# Editing a minibinder against an HI0074 family protein

A binder for this site had to cover exposed isoleucine and leucine side chains that lay among charged residues. Burying nonpolar surface is generally favorable, but burying a charge without a partner is costly. The target was a nucleotidyltransferase substrate binding protein of the HI0074 family from Bacteroidota, and the binder was a three-helix design of 84 residues. Every structure and effect described here was predicted, and no binding measurements were used.

Target sequence: MENLSEKRDKLNEAVQLCTIHCQRMSFAWEKIKIHFPLDREKYIRLKPEELSFFDQLIFRFSKLQDSMGGRLFPAILENLGEEVKRLPFIDRLVKLEELEIITSADDWILLRETRNIVTHEYPFITDEVIQGLNLLSKHYQLITEIWEEVENYIESRFGK

Starting binder sequence: NSYELRRAVIRFLLYALREAKAHVASSGDDDYYDYDDEESYRTVTILITEAFRRFLEEFIAQGASDEDIRIAIRTFRSFIRLFQ

Predicted structure:
Amino acid sequence: MENLSEKRDKLNEAVQLCTIHCQRMSFAWEKIKIHFPLDREKYIRLKPEELSFFDQLIFRFSKLQDSMGGRLFPAILENLGEEVKRLPFIDRLVKLEELEIITSADDWILLRETRNIVTHEYPFITDEVIQGLNLLSKHYQLITEIWEEVENYIESRFGK
Amino acid sequence: NSYELRRAVIRFLLYALREAKAHVASSGDDDYYDYDDEESYRTVTILITEAFRRFLEEFIAQGASDEDIRIAIRTFRSFIRLFQ
Repeated sequence: MENLSEKRDKLNEAVQLCTIHCQRMSFAWEKIKIHFPLDREKYIRLKPEELSFFDQLIFRFSKLQDSMGGRLFPAILENLGEEVKRLPFIDRLVKLEELEIITSADDWILLRETRNIVTHEYPFITDEVIQGLNLLSKHYQLITEIWEEVENYIESRFGK
Repeated sequence: NSYELRRAVIRFLLYALREAKAHVASSGDDDYYDYDDEESYRTVTILITEAFRRFLEEFIAQGASDEDIRIAIRTFRSFIRLFQ
């Protein structure tokens, strides 16, 4: 079992990583949000620079989720004294919801499904991927809100 | 739309998961589900799968399109992977 200093270091590292992903995600979003709602004709007309910001958005949306789910959420639970090694991912989400650290486990699962739809075929653009990108644009606000809620919880609970 | 369908399926599966965990806990001598026990995980998976089958049968009976059925099944498979 790790000592409290090691658990706190894992938490702080996870916060730093999530912060970087969120900042770079938001930067890309600001460059391309005007193109939403997207359709196939709008996508085909995008310049290479604009496509690079779409790639950044998709990548950072995915990395923020992976970092929160795979590193941040377990680190929070460990710093609260929970034994996370024995919990499947879904049980970690339910516990975070029960502790009111996240508002809704189903919202998190929906974000993950949106990411999977987009990233499975991207950059090969199908109608499903276009629909997924438009859903991602709506879920951008949701993941940002979840990150802010979790960040505020961490600061309040551990940030002294 | 497909977002609302995926949300409905996920909400149902979370409910089914909680019910299955409560059932397994009451069948053992322990209130905790988070105990690392392969038989408990297998039993919960079976219960969720049976619940989803009933959900899907009702969904089909209500006239669900082939595309909506595919979305529901894909959502179920993604959910199960998160449970392991």

## 1. Tyr3→Asn, Arg7→Phe and Leu82→Met

In the binder's first helix, Tyr3 lay against target Leu110, Leu135 and His139, while Arg7 paired with target Asp107 and touched Leu110. Leu82, in the third helix, contacted target Phe89, Ile90, Ile109 and Arg112. The mutant ranked worse than the starting design, which was retained. It could not be placed reliably on the target, and no single edit could be blamed.

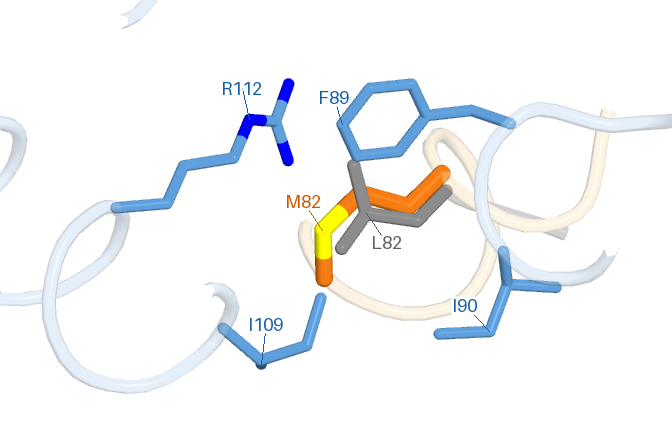
Leu82→Met near target Phe89, Ile90, Ile109 and Arg112, with the old side chain gray, the new one orange and target residues blue. Here and below, any dashes link polar atoms that lie close in one sampled model; the text follows the consensus of the predictions, so the two can differ.

## 2. Leu17→His and Phe83→Met

Binder Leu17 and Phe83, in the first and third helices, both rested on target Ile90. The mutant ranked far better, and both edits were carried forward. His17 and Met83 still touched Ile90, so the contacts did not explain the gain. A polar ring or a more flexible side chain may have suited this spot, but neither was tested alone.

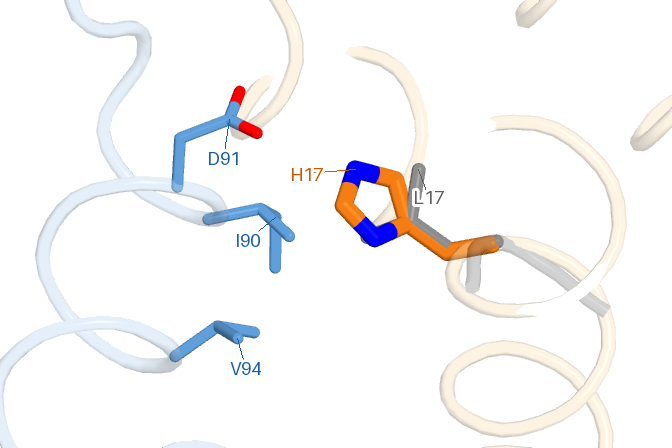
Leu17→His beside target Ile90, Asp91 and Val94.

## 3. Arg6→Asn, Ile10→Met and Arg11→Met

Along the first helix, binder Arg6 touched target Glu113, Ile10 covered target Asp106, Ile109 and Leu110, and Arg11 formed a salt bridge with Asp106. These edits were computed to be strongly unfavorable and were dropped. No dependable complex emerged. Removing two positive charges opposite acidic residues was a plausible cause, as was the altered shape at position 10.

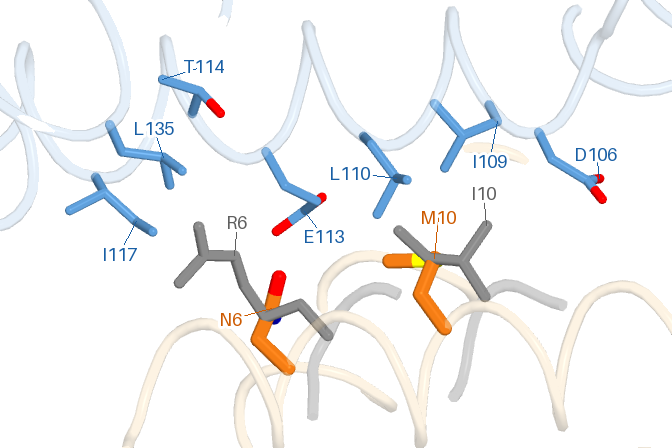
Ile10→Met and Arg6→Asn facing target Asp106, Ile109, Leu110 and Glu113.

## 4. Ile10→Val and Leu82→Met

Binder Ile10 contacted target Asp106, Ile109 and Leu110. Binder Leu82 lay against target Phe89, Ile90, Ile109 and Arg112, making backbone hydrogen bonds to the first two. The mutant ranked better and became the best design so far. The shorter Val10 lost Leu110, whereas Met82 kept all of leucine's partners. Unbranched methionine may have fitted them more comfortably, and its presence here suggested that the other edits had hurt mutant 1.

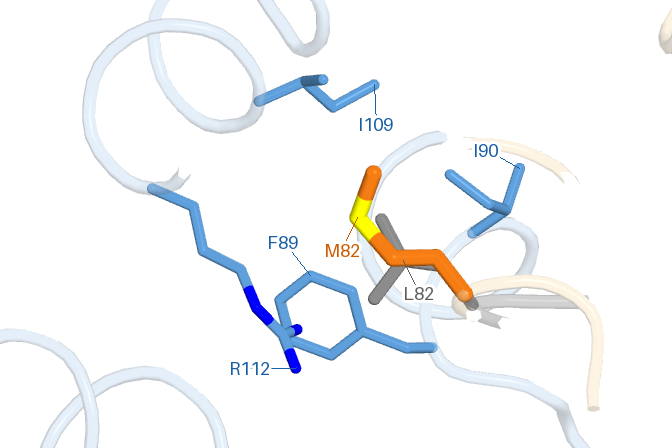
Leu82→Met among target Phe89, Ile90, Ile109 and Arg112.

## 5. Asp36→Ser

Asp36, in a binder loop, only grazed target Arg86 and Leu87. The ranking was essentially unchanged, and the edit was not kept. Ser36 still brushed Arg86, suggesting that this peripheral position did not need a negative charge.

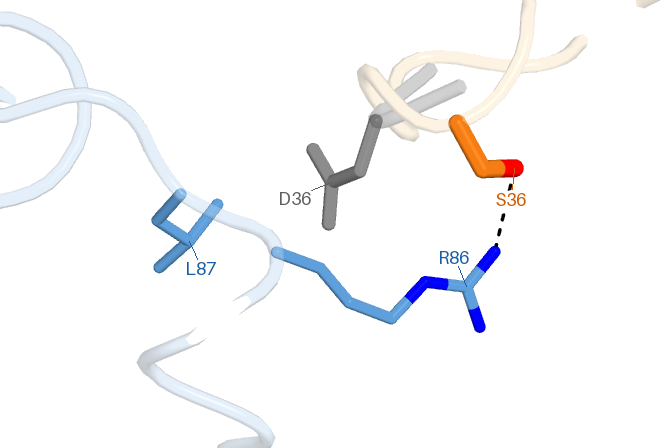
Asp36→Ser near target Arg86 and Leu87.

## 6. Arg7→Tyr, Tyr41→Trp and Thr75→His

Binder Arg7 formed salt bridges with target Asp106 and Asp107 and touched Leu110. Tyr41, in the second helix, lay on target Pro88 and hydrogen-bonded to the Arg86 backbone, while Thr75, in the third, skimmed target Glu113. The combination ranked worse and was discarded.

Tyr7 kept Leu110 but offered only a hydrogen bond to Asp107. Trp41 made no lasting contact, and His75 settled against Glu113. Elsewhere, binder Arg6 lost its salt bridge to Glu113. Weaker charge pairing probably contributed, although the loss of Tyr41 could also have mattered.

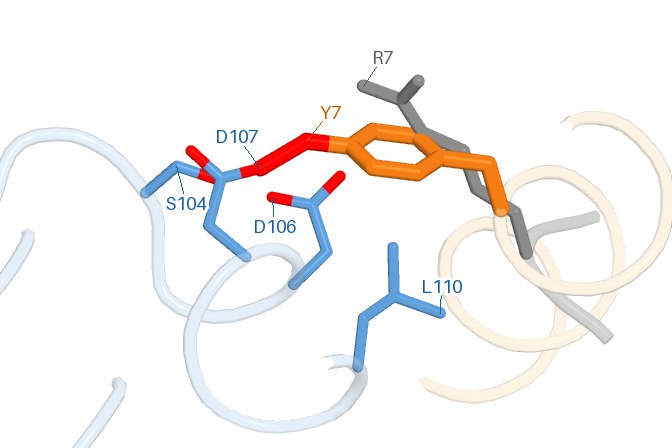
Arg7→Tyr opposite target Asp106, Asp107 and Leu110.

## 7. Phe79→Ile

From the third helix, binder Phe79 spanned target Ile90 and Ile109. This single edit ranked far worse, so phenylalanine stayed. Ile79 reached only Ile109, and contacts shifted elsewhere, with binder Leu14 meeting target Ile90 and binder Arg6 losing its salt bridge to target Glu113. Hydrophobicity alone was evidently insufficient, and the ring's reach was probably needed to cover both isoleucines.

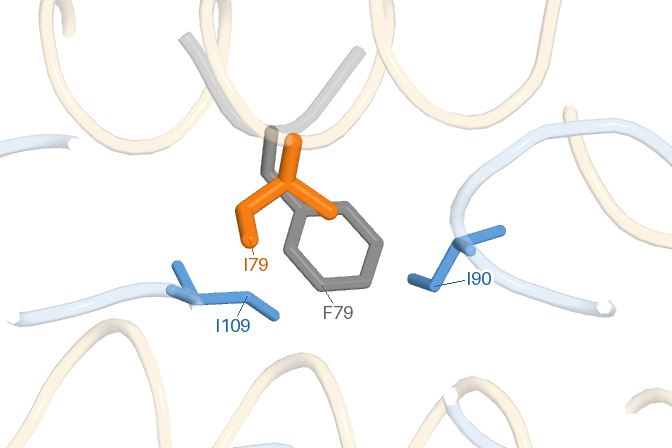
Phe79→Ile beside target Ile90 and Ile109.

## 8. Tyr3→Glu

Near the start of the first helix, binder Tyr3 packed against target Leu110, Leu135 and His139. The edit was computed to be favorable and was carried forward. Glu3 traded that packing for a hydrogen bond to His139, while binder Arg6 lost its salt bridge to target Glu113. The new bond may have explained the gain, and an acidic residue also generally stabilizes the first turn of a helix.

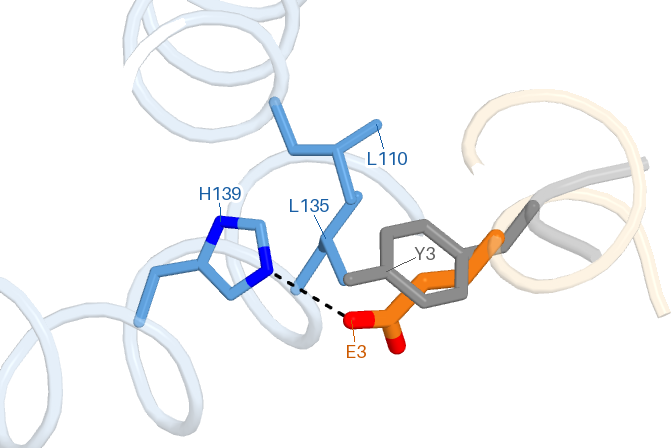
Tyr3→Glu near target Leu110, Leu135 and His139.

## 9. Arg7→Asn, Leu14→Phe and Gln84→Arg

Binder Arg7 paired with target Asp106 and Asp107, Leu14 sat on target Ala105, Asp106 and Ile109, and the terminal Gln84 lightly touched target Pro88. Far worse in rank, the mutant was set aside. Its position on the target was uncertain. Asparagine could not form arginine's salt bridges, and phenylalanine may have crowded the interface, but these effects were not separated.

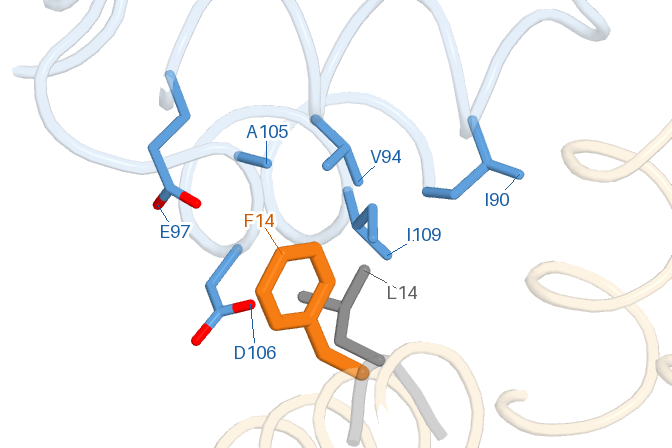
Leu14→Phe facing target Ile90, Ala105, Asp106 and Ile109.

## 10. Arg7→Trp and Asp36→Tyr

Binder Arg7 bridged target Asp106 and Asp107 and touched Leu110, and in this model binder Asp36 formed a salt bridge with target Arg86. The pair was computed to be highly unfavorable and was not adopted.

Trp7 lay against Asp107 and Leu110, and Tyr36 against Arg86, with the salt bridges gone. Binder Tyr35 also lost target Leu87, Pro88 and Asp91. Since serine had been tolerated at position 36, the loss of Arg7 or disturbance of the loop was a likelier cause than the missing aspartate.

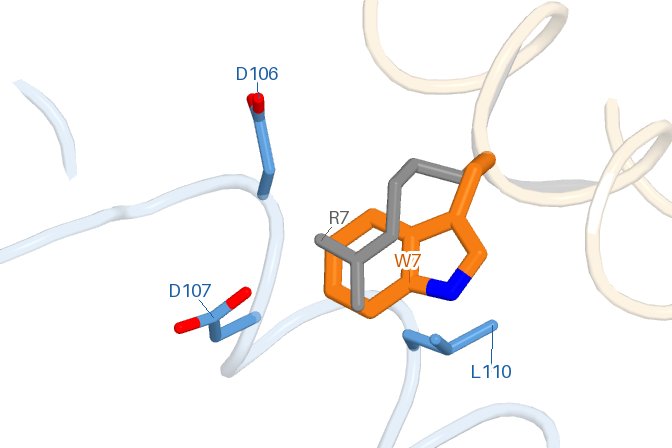
Arg7→Trp opposite target Asp106, Asp107 and Leu110.

## 11. Val10→Ile

Binder Val10 touched target Asp106 and Ile109. Restoring isoleucine left the ranking about level, and valine was retained. Ile10 regained target Leu110 without evident benefit, which suggested that Met82 had supplied the gain in mutant 4.

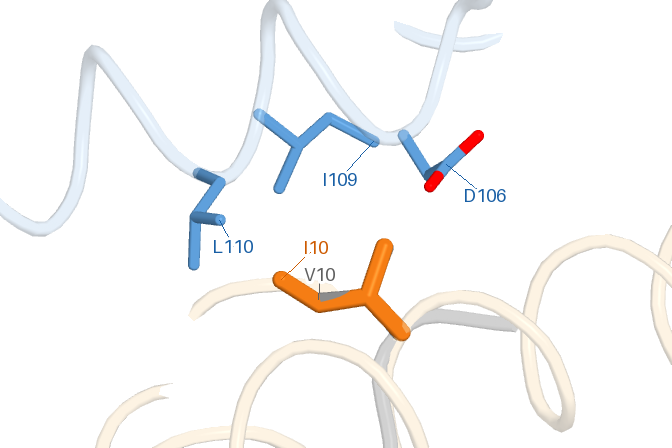
Val10→Ile against target Asp106, Ile109 and Leu110.

## 12. Val10→Ile, Ser40→Asn and Thr75→Val

Binder Val10 contacted target Asp106 and Ile109, whereas Ser40 and Thr75, in the second and third helices, had no persistent target partners. This mutant ranked better, and all three edits entered the best design so far.

Ile10 again reached target Leu110, which also gained binder Glu3 as a neighbor and lost binder Arg7. Asn40 and Val75 made no stable target contact. Because Val10→Ile alone had been neutral, they may have helped indirectly, through the binder's own structure.

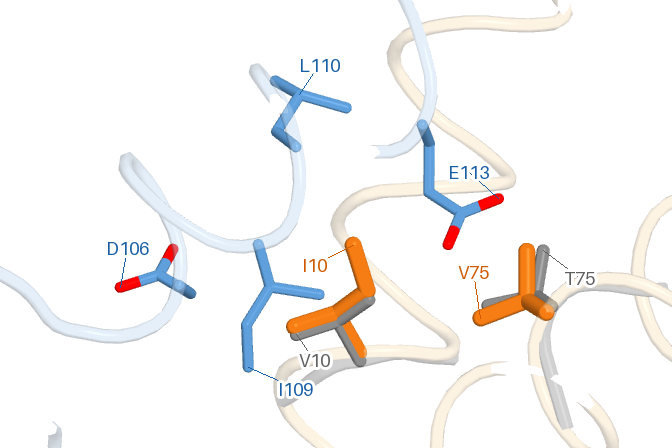
Val10→Ile and Thr75→Val with target Asp106, Ile109, Leu110 and Glu113.

## 13. Asp36→Ser and Arg74→Glu

Binder Asp36 made marginal contact with target Arg86, and Arg74, in the third helix, formed a salt bridge with target Glu128. The net effect was computed to be neutral, and neither edit was kept. Ser36 rested on Arg86, and Glu74 placed a negative charge near Glu128. Tolerance of this reversal implied that the salt bridge contributed little, perhaps because water screened it.

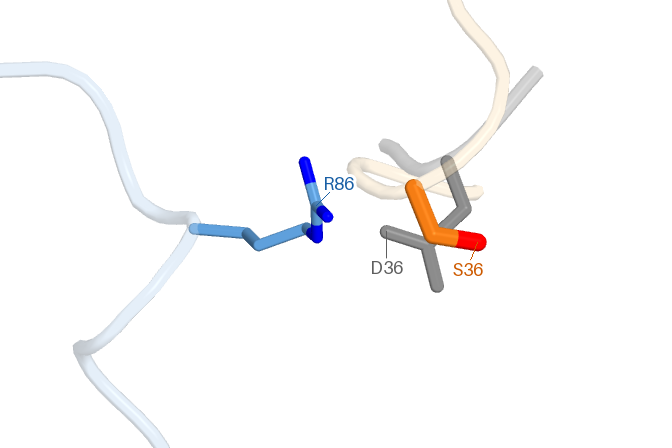
Asp36→Ser beside target Arg86.

## 14. Glu3→Ile, Ile10→His and Tyr35→Asp

Binder Glu3 hydrogen-bonded to target His139 and touched Leu110 and Leu135, and Ile10 covered target Asp106, Ile109 and Leu110. In the loop, binder Tyr35 lay along target Arg86, Leu87, Pro88 and Asp91, hydrogen-bonding to the last. The mutant ranked far worse and was rejected. The prediction gave no trustworthy binding arrangement. Each edit altered a separate part of the interface, so any could have been responsible.

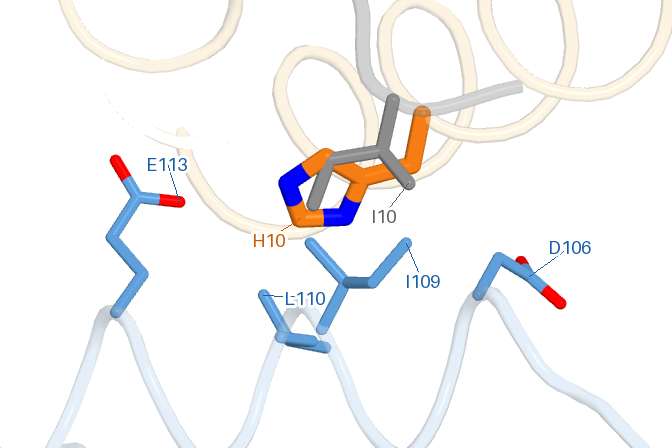
Ile10→His facing target Asp106, Ile109, Leu110 and Glu113.

## 15. Ile10→Tyr and Ser78→Tyr

Binder Ile10 sat on target Asp106, Ile109 and Leu110, and Ser78, in the third helix, hydrogen-bonded to target Glu113. Together the edits were computed to be sharply unfavorable, and both were dropped.

Both tyrosines contacted Ile109 and Glu113, and Tyr10 hydrogen-bonded to Glu113 but left Asp106. Binder Phe79 lost Ile109, and binder Met82 lost its backbone bond to target Phe89. The rings probably crowded the center and displaced the third helix.

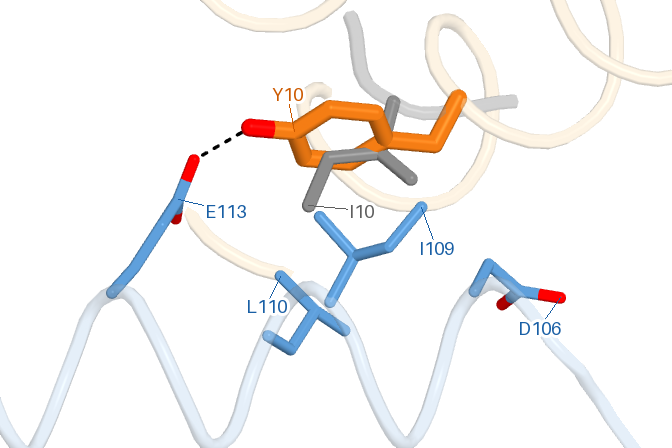
Ile10→Tyr among target Asp106, Ile109, Leu110 and Glu113.

## 16. Ile10→Val and Tyr35→Lys

Binder Ile10 touched target Asp106, Ile109 and Leu110, while Tyr35 covered target Arg86 through Pro88 and hydrogen-bonded to Asp91. The mutant ranked worse, leaving the best design so far in place.

Val10 lost Leu110, and Lys35 found no consistent partner. New links from binder His17 to target Asp91 and binder Asp37 to target Arg86 did not compensate. As valine and isoleucine had ranked alike earlier, losing Tyr35 was the likelier cause.

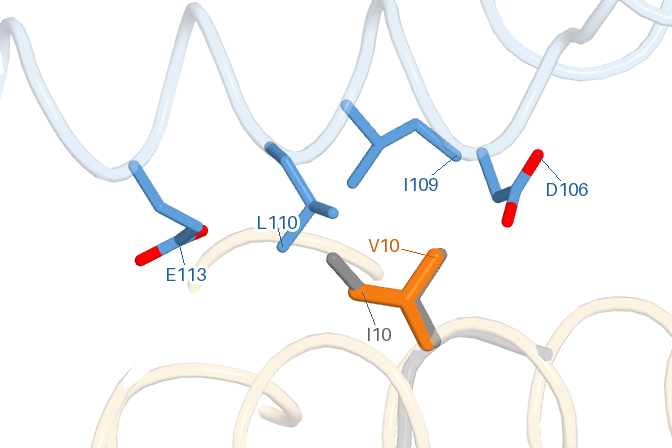
Ile10→Val near target Asp106, Ile109, Leu110 and Glu113.

## 17. Asp36→Ser, Asp66→Glu and Ser78→Asn

Binder Asp36 brushed target Arg86. In the third helix, Asp66 had no regular target contact, and Ser78 hydrogen-bonded to target Glu113. The ranking hardly moved, and the edits were not retained. Ser36 lay against Arg86, Glu66 still lacked a partner, and Asn78 preserved the bond to Glu113, suggesting that either small polar residue could serve there.

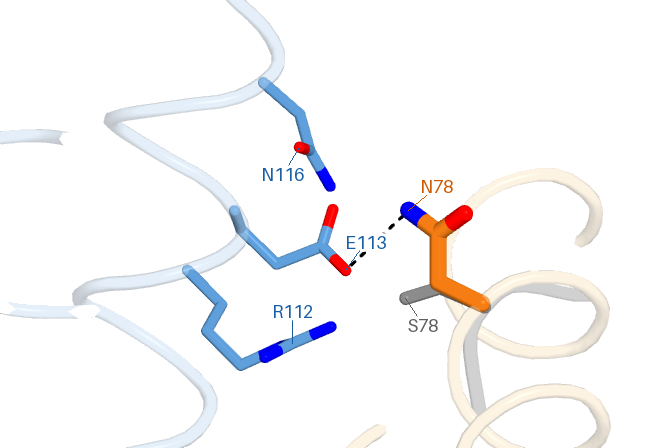
Ser78→Asn beside target Arg112, Glu113 and Asn116.

## The final design and what the predictions favored

Mutant 12 was the best overall. It ranked far better than the start and had a confidently predicted interface. Its net edits were Tyr3→Glu, Leu17→His, Ser40→Asn, Thr75→Val, Leu82→Met and Phe83→Met.

Final binder sequence: NSEELRRAVIRFLLYAHREAKAHVASSGDDDYYDYDDEENYRTVTILITEAFRRFLEEFIAQGASDEDIRIAIRVFRSFIRMMQ

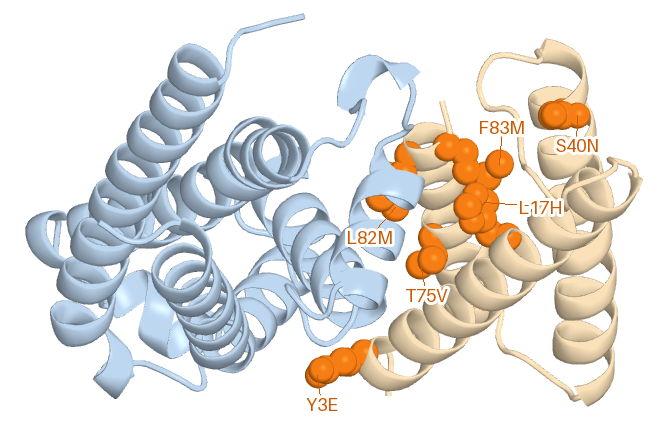
The final complex, with the target pale blue, the binder pale orange and side chains that differ from the start as orange spheres.

The predictions favored closely fitted nonpolar side chains over target Ile90 and Ile109. On the binder, this meant phenylalanine at 79, isoleucine or valine at 10, leucine at 14 and probably methionine at 82. His17 and Met83 were favored as a pair.

Around that center, the preferred designs kept binder Arg7 and Arg11 opposite the target's Asp106 and Asp107 patch, and Tyr35 along the target's Arg86 to Asp91 stretch. Glutamate at binder position 3 suited target His139, and serine or asparagine at 78 suited target Glu113. The charges at binder positions 36 and 74 appeared dispensable.

The clearest edit to avoid was replacing Phe79 with the smaller isoleucine. The predictions also disfavored every mutant that removed Arg7 or Tyr35 or placed methionine, histidine or tyrosine at position 10, although those edits were only tested alongside others.